# Building an antibody interface on the ASCH domain: carboxylates, small side chains and a basic helix

The target is a bacterial ASCH domain-containing protein, and the binder is an antibody Fv with one heavy and one light chain. The site is chemically mixed. Exposed lysines and arginines sit beside acidic residues, and between them lie a histidine, some threonines and a shallow patch of leucine, methionine, proline and tyrosine. A binder must answer the charges without burying a like charge, and must fill the greasy patch without wedging the two proteins apart.

Every effect on binding described here is an estimate from a structure prediction model, presumably a reasonable one; nothing, structures included, was measured in the laboratory. Residues are numbered sequentially along each chain, not by an antibody scheme.

Target sequence: MQNYPEKTCSIDRLVTHTKLVEAALAGKKTQQRRNGVYGYPNEEFELEGVTFVITDLKQERLGDMTDVEAQAEGYPTLAMYKDLILRMHAGMKWDDDGVAWVHSFAIK

Starting design, heavy and light chains: VH: QVQLVQSGAEVKKPGASVKVSCKASGYTFTKYDMHWVRQAPGQGLEWMGETWPGDDETTYNEKFKGKATMTRDTSTSTAYMELSSLRSEDTAVYYCTIFPTRTNDDGYWGQGTLVTVSS VL: DIVMTQTPLSLSVTPGQPASISCRSSQSLLWFDGINYLEWYLQKPGQSPKLLIYKASYRASGVPDRFSGSGSGTGFTLKISRVEAEDVGVYYCFQNFLFLGTFGGGTKLEIK

Predicted structure:
Amino acid sequence: MQNYPEKTCSIDRLVTHTKLVEAALAGKKTQQRRNGVYGYPNEEFELEGVTFVITDLKQERLGDMTDVEAQAEGYPTLAMYKDLILRMHAGMKWDDDGVAWVHSFAIK
Amino acid sequence: QVQLVQSGAEVKKPGASVKVSCKASGYTFTKYDMHWVRQAPGQGLEWMGETWPGDDETTYNEKFKGKATMTRDTSTSTAYMELSSLRSEDTAVYYCTIFPTRTNDDGYWGQGTLVTVSS
Amino acid sequence: DIVMTQTPLSLSVTPGQPASISCRSSQSLLWFDGINYLEWYLQKPGQSPKLLIYKASYRASGVPDRFSGSGSGTGFTLKISRVEAEDVGVYYCFQNFLFLGTFGGGTKLEIK
């Protein structure tokens, strides 16, 4: 919490898509990347009535992601994760030097 | 009862744009993604993309990225799909659709909107 | 993209006889929960598509039990135990595994 920037969105919007919520409930999705901070360590949030807690918050380069980080996001591979991100916006390119706030979480 | 009601048929000239609407009722609009599917005359079904239920993110089929723009208005429970720079090969029936998910065992389709692009 | 390949392209079947339609995906559709995210649709002439089968093997509401789905991973089959006149149309398999949906090319079913 100390030295974190102000939130850019509510923690309730951290994980929204039903497929990703199901992955989180199954313990397969443990991280969510966002451009800004949605929640601080020790903050709680609910997914389908189940309480989760933020366990860590840090910035990471997109170029440092591997299949491990993609799987923590709920995607089988990094290639699939990249393909999804590029499909979300016309003309978007993957930027290895891009930085995201990584929200790590677990069921409380 | 879930219903998806689409706007009426459109005739457009090449270079124009068109915006198809899909009014949803009978369910919590923000709970499900909304998908768009294209069917050109005499052809099969093509998935175009989806809008996400909670954060208005959209995932596009690469073929339609830059061509289609999918949005929604949660206050009116209405999804929109806009096609830009229309060409004759954009002539098709366009469907809005809800597909089954892990927690939803139902699928629903709009009636379709014919978009005709001719000079 | 996950490529969905349907065979055959068309079927001509005598009423009362069985029919079988195959769909193969270029990647496994089996998720960690043990579910295959594969659907079958029927589009009757002049109509919107209608869901027949979801999760590879579950019949949608109102679908007769002569329709059955099977398969896992990359190979899936739709069977009609006894074809009836109302089954005429084009059958599509569809995958919606993680945000990137794909239809198969379709299989046209006709009555002899």
């Amino acid at each position: 919490m100390q030295n974190y920037p102000e939130k850019t969105c509510s923690i309730d919007r951290l994980v929204t898509h039903t497929k990703l919520v199901e992955a989180a409930l199954a313990g397969k999705k443990t991280q969510q990347r966002r451009n800004g901070v949605y929640g601080y360590p020790n903050e709680e949030f609910e997914l389908e009535g189940v309480t989760f807690v933020i366990t860590d918050l840090k910035q990471e380069r997109l170029g440092d992601m591997t299949d491990v980080e993609a799987q923590a996001e709920g995607y089988p591979t990094l290639a699939m994760y990249k393909d999804l991100i590029l499909r979300m916006h016309a003309g978007m390119k993957w930027d290895d030097d891009g930085v995201a706030w990584v929200h790590s979480f677990a069921i409380k | 009862q879930v219903q998806l009601v689409q706007s009426g048929a459109e005739v457009k000239k090449p270079g124009a744009s068109v915006k198809v609407s899909c009014k949803a009722s009978g369910y919590t609009f923000t709970k499900y993604d909304m998908h768009w599917v294209r069917q050109a005359p005499g052809q099969g079904l093509e998935w175009m993309g989806e809008t996400w239920p909670g954060d208005d993110e959209t995932t596009y089929n690469e073929k339609f990225k830059g061509k289609a723009t999918m949005t929604r208005d949660t206050s009116t429970s209405t999804a929109y799909m806009e096609l830009s720079s229309l060409r004759s090969e954009d002539t098709a029936v366009y469907y809005c659709t809800i597909f089954p998910t892990r927690t939803n065992d139902d699928g629903y389709w709009g009636q379709g909107t014919l978009v005709t692009v001719s000079s | 993209d996950i490529v969905m390949t349907q065979t055959p392209l068309s079927l001509s079947v005598t009423p009362g006889q069985p029919a079988s339609i195959s769909c193969r995906s270029s990647q496994s559709l089996l998720w960690f929960d043990g579910i295959n995210y594969l659907e079958w649709y029927l589009q009757k002439p002049g109509q919107s598509p209608k869901l027949l089968i979801y999760k590879a093997s579950y019949r949608a509401s109102g679908v007769p039990d002569r329709f059955s789905g099977s398969g896992s991973g990359t190979g899936f089959t739709l069977k009609i135990s006894r074809v009836e006149a109302e089954d005429v149309g084009v059958y599509y398999c569809f995958q919606n595994f993680l945000f990137l949906g794909t239809f198969g090319g379709g299989t046209k079913l006709e009555i002899k």

In the starting model, heavy Asp33 and Glu50 hydrogen-bonded to target His17, while light Phe99 lay across target His17, Lys19, Leu20, Tyr75 and Leu84.

## The third loops, facing Lys19, Pro76 and Glu22

According to the structural model, light Phe97Val left binding to the target about the same. Phe97, in the third light-chain loop, had rested against target Pro76. The smaller Val97 only grazed target Lys19, and neighboring light Leu98 also let go of Pro76. The contact with this proline may have been worth little by itself. The starting design remained the best design so far.

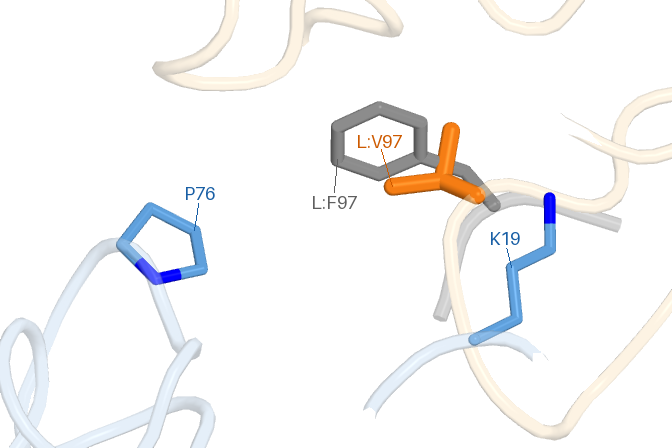
Light Phe97Val near target Lys19 and Pro76, with the old side chain in gray, the new one in orange and the target's residues in blue. In every panel, a dashed line is a polar contact in that particular model; the text follows the consensus of the predictions, so the two can differ.

With heavy Thr103Asn, the predicted hold of the binder on the target was about unchanged. Thr103, in the third heavy-chain loop, had made only glancing contact with target Glu22. Asn103 lay against that residue and hydrogen-bonded to it through its backbone. The contacts don't explain why this closer approach brought no predicted gain. The mutation was not carried forward.

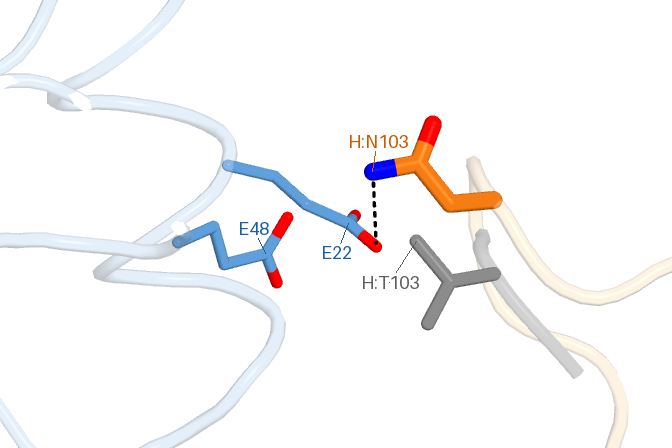
Heavy Thr103Asn near target Glu22 and Glu48.

If heavy Lys31Phe and light Phe99Ile were made together, binding would probably be compromised, according to the prediction. Lys31, in the first heavy-chain loop, had lightly touched target Thr18, and Phe99 had covered the patch from His17 to Leu84. The model could not place either new side chain reliably, so the contacts can't explain the loss or assign it to one mutation. The best design so far stayed as it was.

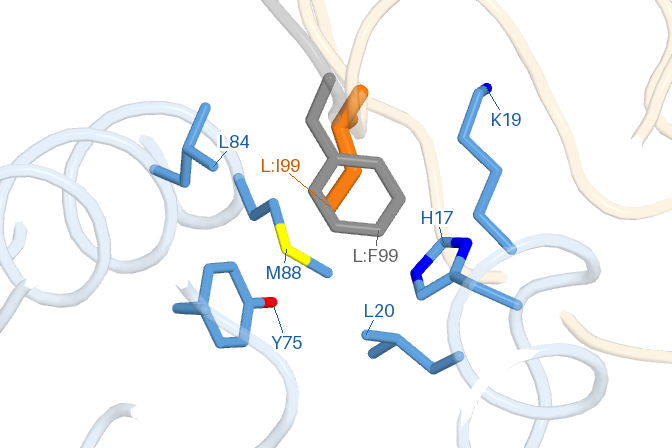
Light Phe99Ile near target His17, Lys19, Leu20, Tyr75, Leu84 and Met88.

## Around His17 and Thr18

Honestly, the mutant with heavy Asp33Glu and heavy Gly54Lys looked like a large improvement in the predictions. Asp33 had hydrogen-bonded to target His17. Glu33 kept that bond and also reached target Thr18, bonding to both its side chain and its backbone. Residue 54, in the second heavy-chain loop, kept its backbone hydrogen bond to target Arg13. The longer acidic side chain at 33 may have helped by reaching two polar partners, though the pair was not separated. Both mutations were carried forward in the new best design so far.

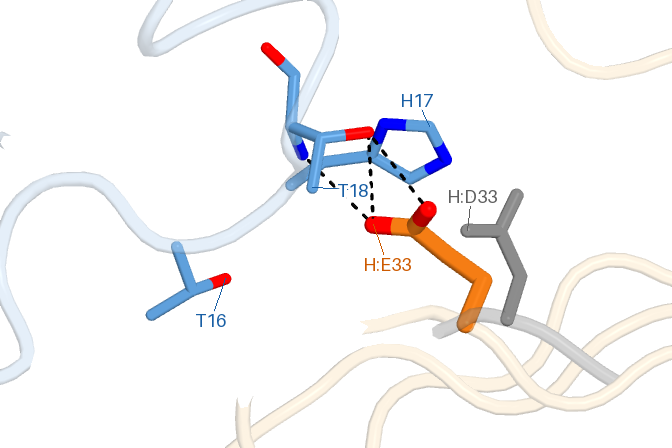
Heavy Asp33Glu near target Thr16, His17 and Thr18.

According to the structural model, light Phe97Tyr and light Phe99Ile together increased binding to the target. Phe97 had been resting on target Met80 in this background, and Tyr97 touched both Met80 and Pro76. Ile99 kept target His17, Leu20 and Leu84 but gave up Lys19 and Tyr75. Light Leu98 gained a backbone hydrogen bond to Lys19. A compact, nonpolar Ile may suit the leucines, but its earlier appearance was in a losing pair, so the credit remains open. This candidate became the best design so far.

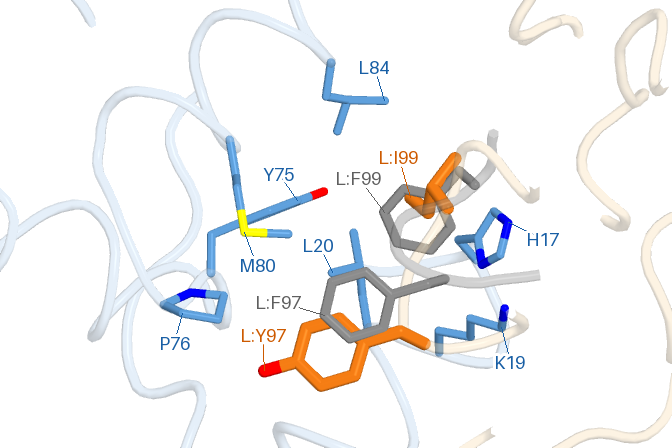
Light Phe97Tyr and Phe99Ile near target His17, Lys19, Leu20, Tyr75, Pro76, Met80 and Leu84.

With heavy Glu33Asp and heavy Asp55Ser, the predicted hold of the binder on the target loosened greatly. Asp33 still bonded to target His17 but lost Thr18. Asp55, in the second heavy-chain loop, had hydrogen-bonded to target Thr16, whereas Ser55 hardly met it. Heavy Tyr60 also lost its backbone pairing with target Arg87. One carboxylate had been shortened and another removed, which probably weakened the polar grip here, although the two effects can't be separated. The best design so far kept Glu33 and Asp55.

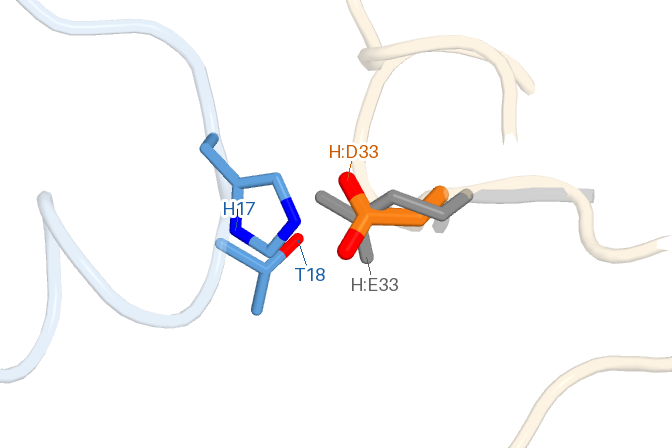
Heavy Glu33Asp near target His17 and Thr18.

If heavy Thr58Ala and heavy Thr103Ile were made, binding would probably be more or less untouched, by the model's estimate. Thr58 had paired through its backbone with target His89, and Ala58 only skimmed Arg87 and Met88. Thr103 had hydrogen-bonded to target Glu22, while Ile103 leaned on Glu48 instead. Contacts gained elsewhere, such as heavy Lys65 against Arg87, may have offset the lost polar ones. Neither mutation was kept.

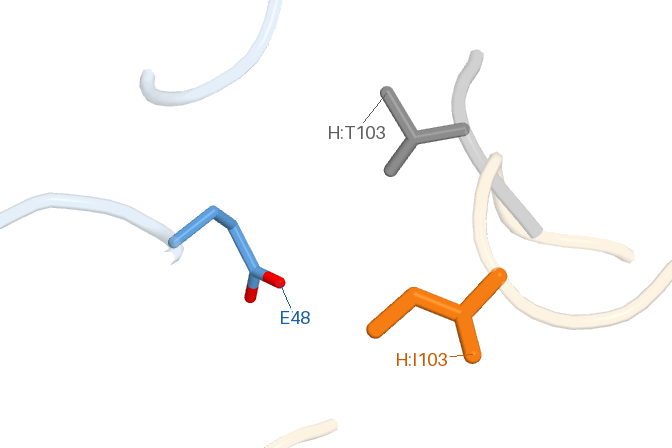
Heavy Thr103Ile near target Glu48, with the old binder laid onto the new pose.

Honestly, the light Ile99Tyr mutant looked like a large step backward in the predictions. Tyr99 kept target His17, Leu20 and Leu84, added Tyr75 and Met88, and hydrogen-bonded to Tyr75. Yet heavy Glu57 lost Met88 and light Tyr97 lost Pro76. The bulkier ring probably filled its own spot at the expense of its neighbors. As the only mutation made, it carries the whole predicted loss, and Ile99 stayed in the best design so far.

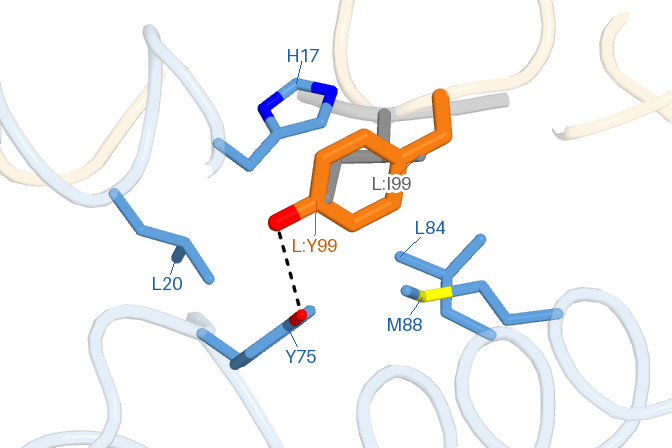
Light Ile99Tyr near target His17, Leu20, Tyr75, Leu84 and Met88.

## The Met88 side and the basic helix

According to the structural model, heavy Glu57Ile with heavy Arg102Lys left binding about the same. Ile57, in the second heavy-chain loop, rested on target Met88 just as Glu57 had. At 102, in the third loop, Lys kept the backbone hydrogen bond to target Glu22 but not the salt bridge Arg had made. The positive charge still lay beside the acidic residue, which may be why little changed. The best design so far was retained.

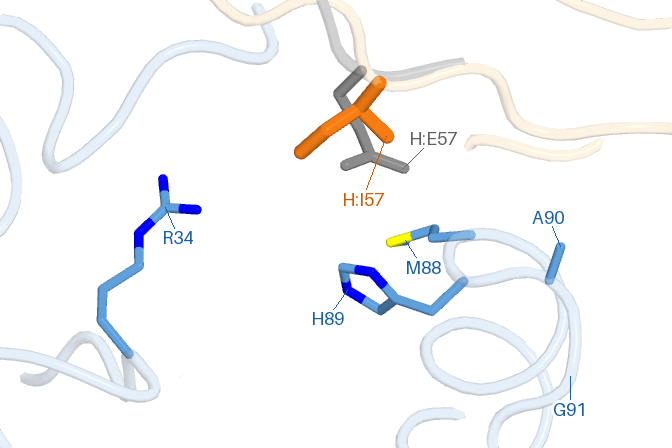
Heavy Glu57Ile near target Arg34, Met88, His89, Ala90 and Gly91.

With heavy Glu57Tyr and light Tyr97Phe, the predicted hold on the target was again about unchanged. Tyr57 stayed on target Met88 and added a hydrogen bond to Arg34. Phe97 lost the steady contact that Tyr97 had with Pro76 and Met80, and the backbone hydrogen bond from light Leu98 to Lys19 disappeared. Gain and loss may have cancelled. Neither mutation went forward.

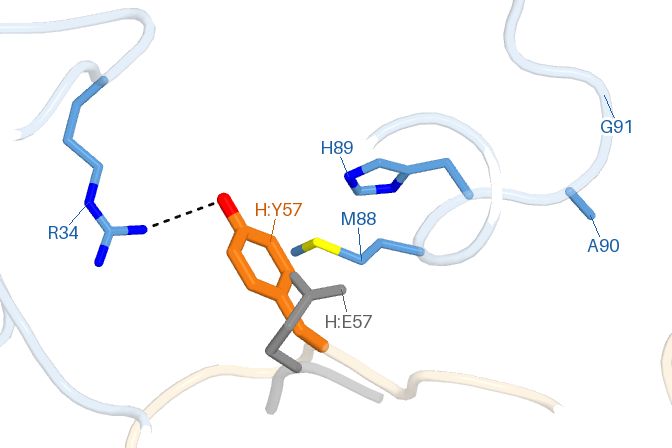
Heavy Glu57Tyr near target Arg34, Met88, His89, Ala90 and Gly91.

If light Phe32Glu and light Asn96Arg were made, binding would probably be badly compromised, the model suggested. Phe32, in the first light-chain loop, had covered target Ala26 and Lys28. Asn96, in the third, had hydrogen-bonded to Lys19 through both backbone and side chain. Neither replacement could be placed reliably. Arg96 would bring positive charge toward Lys19, a likely source of repulsion, but the pair leaves the blame shared. The best design so far kept Phe32 and Asn96.

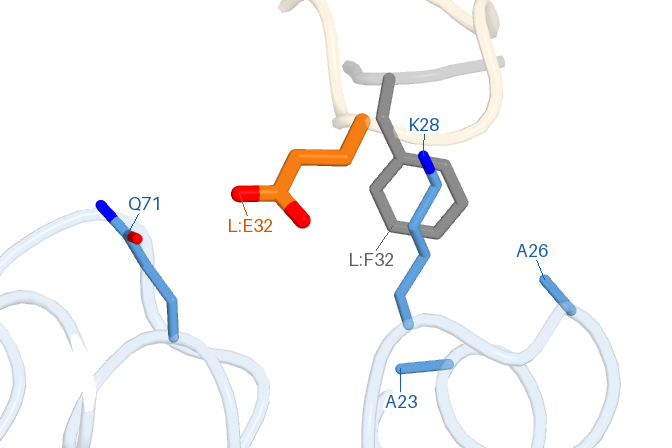
Light Phe32Glu near target Ala23, Ala26, Lys28 and Gln71.

Honestly, the mutant with heavy Tyr32Phe and light Leu100Val looked like a wash in the predictions. Residue 32, in the first heavy-chain loop, just brushed target Thr18 with or without its hydroxyl. Val100, in the third light-chain loop, kept Leu100's contact with target Arg87 but lost the one with Asp83. Val is still nonpolar, so the local character probably changed little. The best design so far was not replaced.

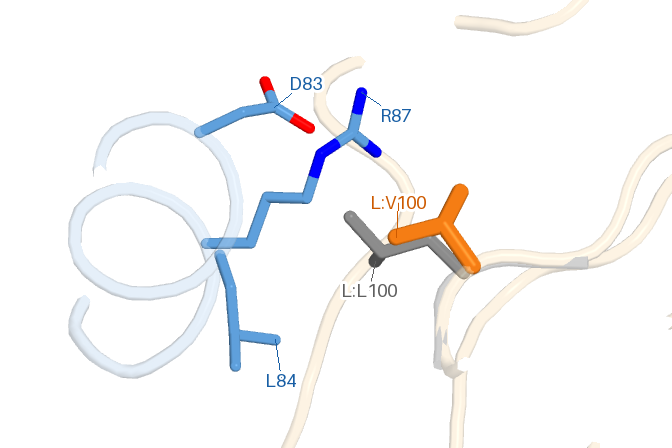
Light Leu100Val near target Asp83, Leu84 and Arg87.

## From Thr16 to Lys19 and Gly74

According to the structural model, heavy Lys54Gly and light Ile99Met together decreased binding to the target. Lys54 had lain against target Thr16, and Gly54 offered only a backbone hydrogen bond to Arg13. Met99 touched more of the patch than Ile99, adding Lys19 and Tyr75, but light Asn96 and Leu98 lost hydrogen bonds to Lys19. Those losses may have outweighed the wider coverage. Lys54 and Ile99 stayed in place.

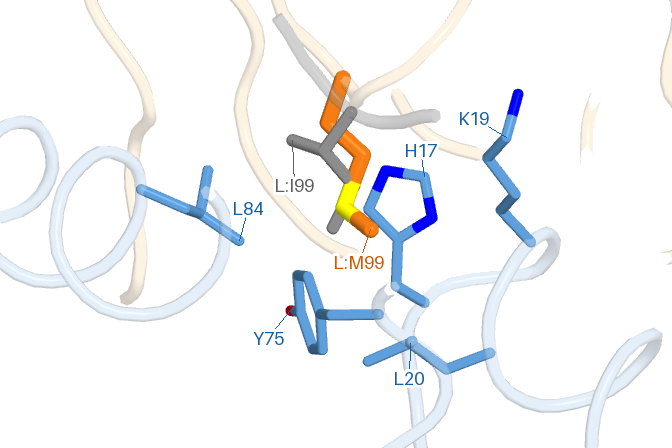
Light Ile99Met near target His17, Lys19, Leu20, Tyr75 and Leu84.

With heavy Phe99Gly and light Phe32Val, the predicted hold of the binder on the target tightened. Heavy residue 99, in the third loop, had no steady target contact before or after. Val32 kept target Lys28 and traded Ala26 for Ala23. Elsewhere, the heavy Lys54 side chain bonded to the backbone of Asp12, while Arg102 moved from Glu22 to Glu48. A small nonpolar side chain may suit the alanine surface, but the two mutations were never tested apart. Both entered the new best design so far.

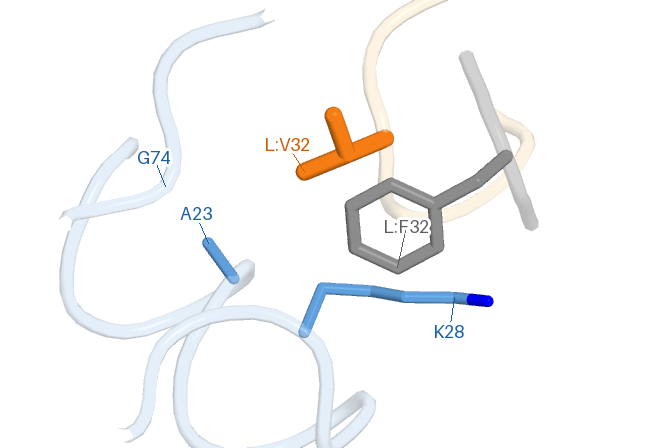
Light Phe32Val near target Ala23, Lys28 and Gly74, with the old binder laid onto the new pose.

If light Trp31Tyr were made, binding would probably be much improved, according to the prediction. Trp31, in the first light-chain loop, had touched target Lys19 and Pro76, and its side chain had bonded to the backbone of Lys19. Tyr31 kept contact with Lys19, exchanged Pro76 for Ala23, and bonded to the backbone of Gly74. Light Asn96 regained its side-chain hydrogen bond to Lys19. The smaller, still aromatic ring probably let the neighboring loop settle better. This lone mutation gave the new best design so far.

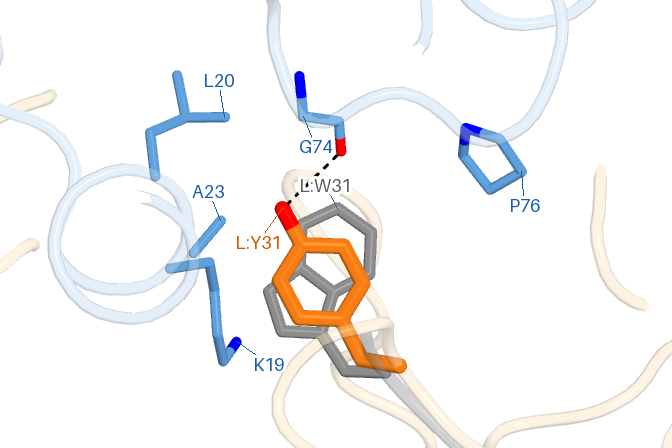
Light Trp31Tyr near target Lys19, Leu20, Ala23, Gly74 and Pro76.

Honestly, the mutant with heavy Pro53Phe and light Tyr97Thr looked like a step backward in the predictions. Pro53, in the second heavy-chain loop, had rested on target Thr16 and hydrogen-bonded to it through its backbone. Phe53 spread over Thr16, His17, Thr18 and Val21, but heavy Glu33 lost its bond to His17. Thr97 dropped Met80 and scarcely met Lys19. The bulk of Phe53 may have disturbed its neighbors, though Thr97 could share the blame. Neither mutation was kept.

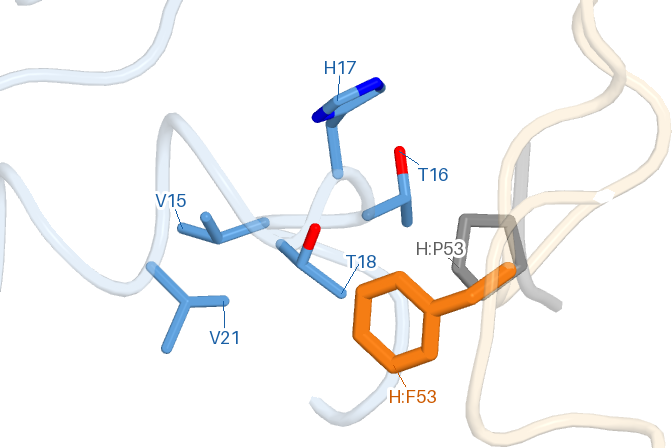
Heavy Pro53Phe near target Val15, Thr16, His17, Thr18 and Val21.

The overall best was therefore the candidate with light Trp31Tyr, which also carried heavy Asp33Glu, Gly54Lys and Phe99Gly and light Phe32Val, Phe97Tyr and Phe99Ile. It was predicted to bind far better than the starting design, through a confidently modeled interface.

Final design, heavy and light chains: VH: QVQLVQSGAEVKKPGASVKVSCKASGYTFTKYEMHWVRQAPGQGLEWMGETWPKDDETTYNEKFKGKATMTRDTSTSTAYMELSSLRSEDTAVYYCTIGPTRTNDDGYWGQGTLVTVSS VL: DIVMTQTPLSLSVTPGQPASISCRSSQSLLYVDGINYLEWYLQKPGQSPKLLIYKASYRASGVPDRFSGSGSGTGFTLKISRVEAEDVGVYYCFQNYLILGTFGGGTKLEIK

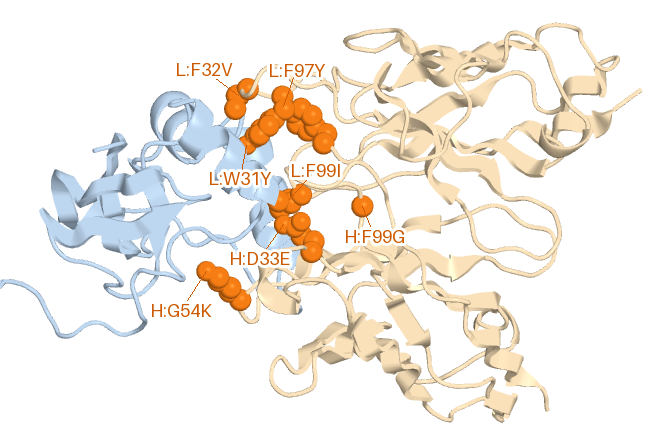
The whole final complex, with the target in pale blue, the binder in pale orange and the side chains that differ from the start as orange spheres.

## What this target wants from a binder

The predictions favor a heavy chain that brings acid to His17 and the neighboring threonines. Glu at 33 and Asp at 55 fit that need, and Glu50 also bonded to His17 in the final model. Lys54 and Pro53 appear worth keeping beside Thr16, but all this evidence comes from paired mutations. Positions 57 and 103 looked tolerant.

On the light chain, the clearest preferences are for Tyr over Trp at 31 and Ile over Tyr at 99, since each was tested alone. Both favor the smaller side chain. A small nonpolar residue at 32 and Asn at 96, bonded to Lys19, are also favored, with less certainty. Position 97 tolerated some change, and its best choice remains unsettled.

What to avoid, on these predictions, is bulk at light 99, probably bulk at heavy 53, and added positive charge near Lys19. More contact was not a reliable guide: Tyr99 touched more of the target than Ile99 and was still predicted to bind far worse.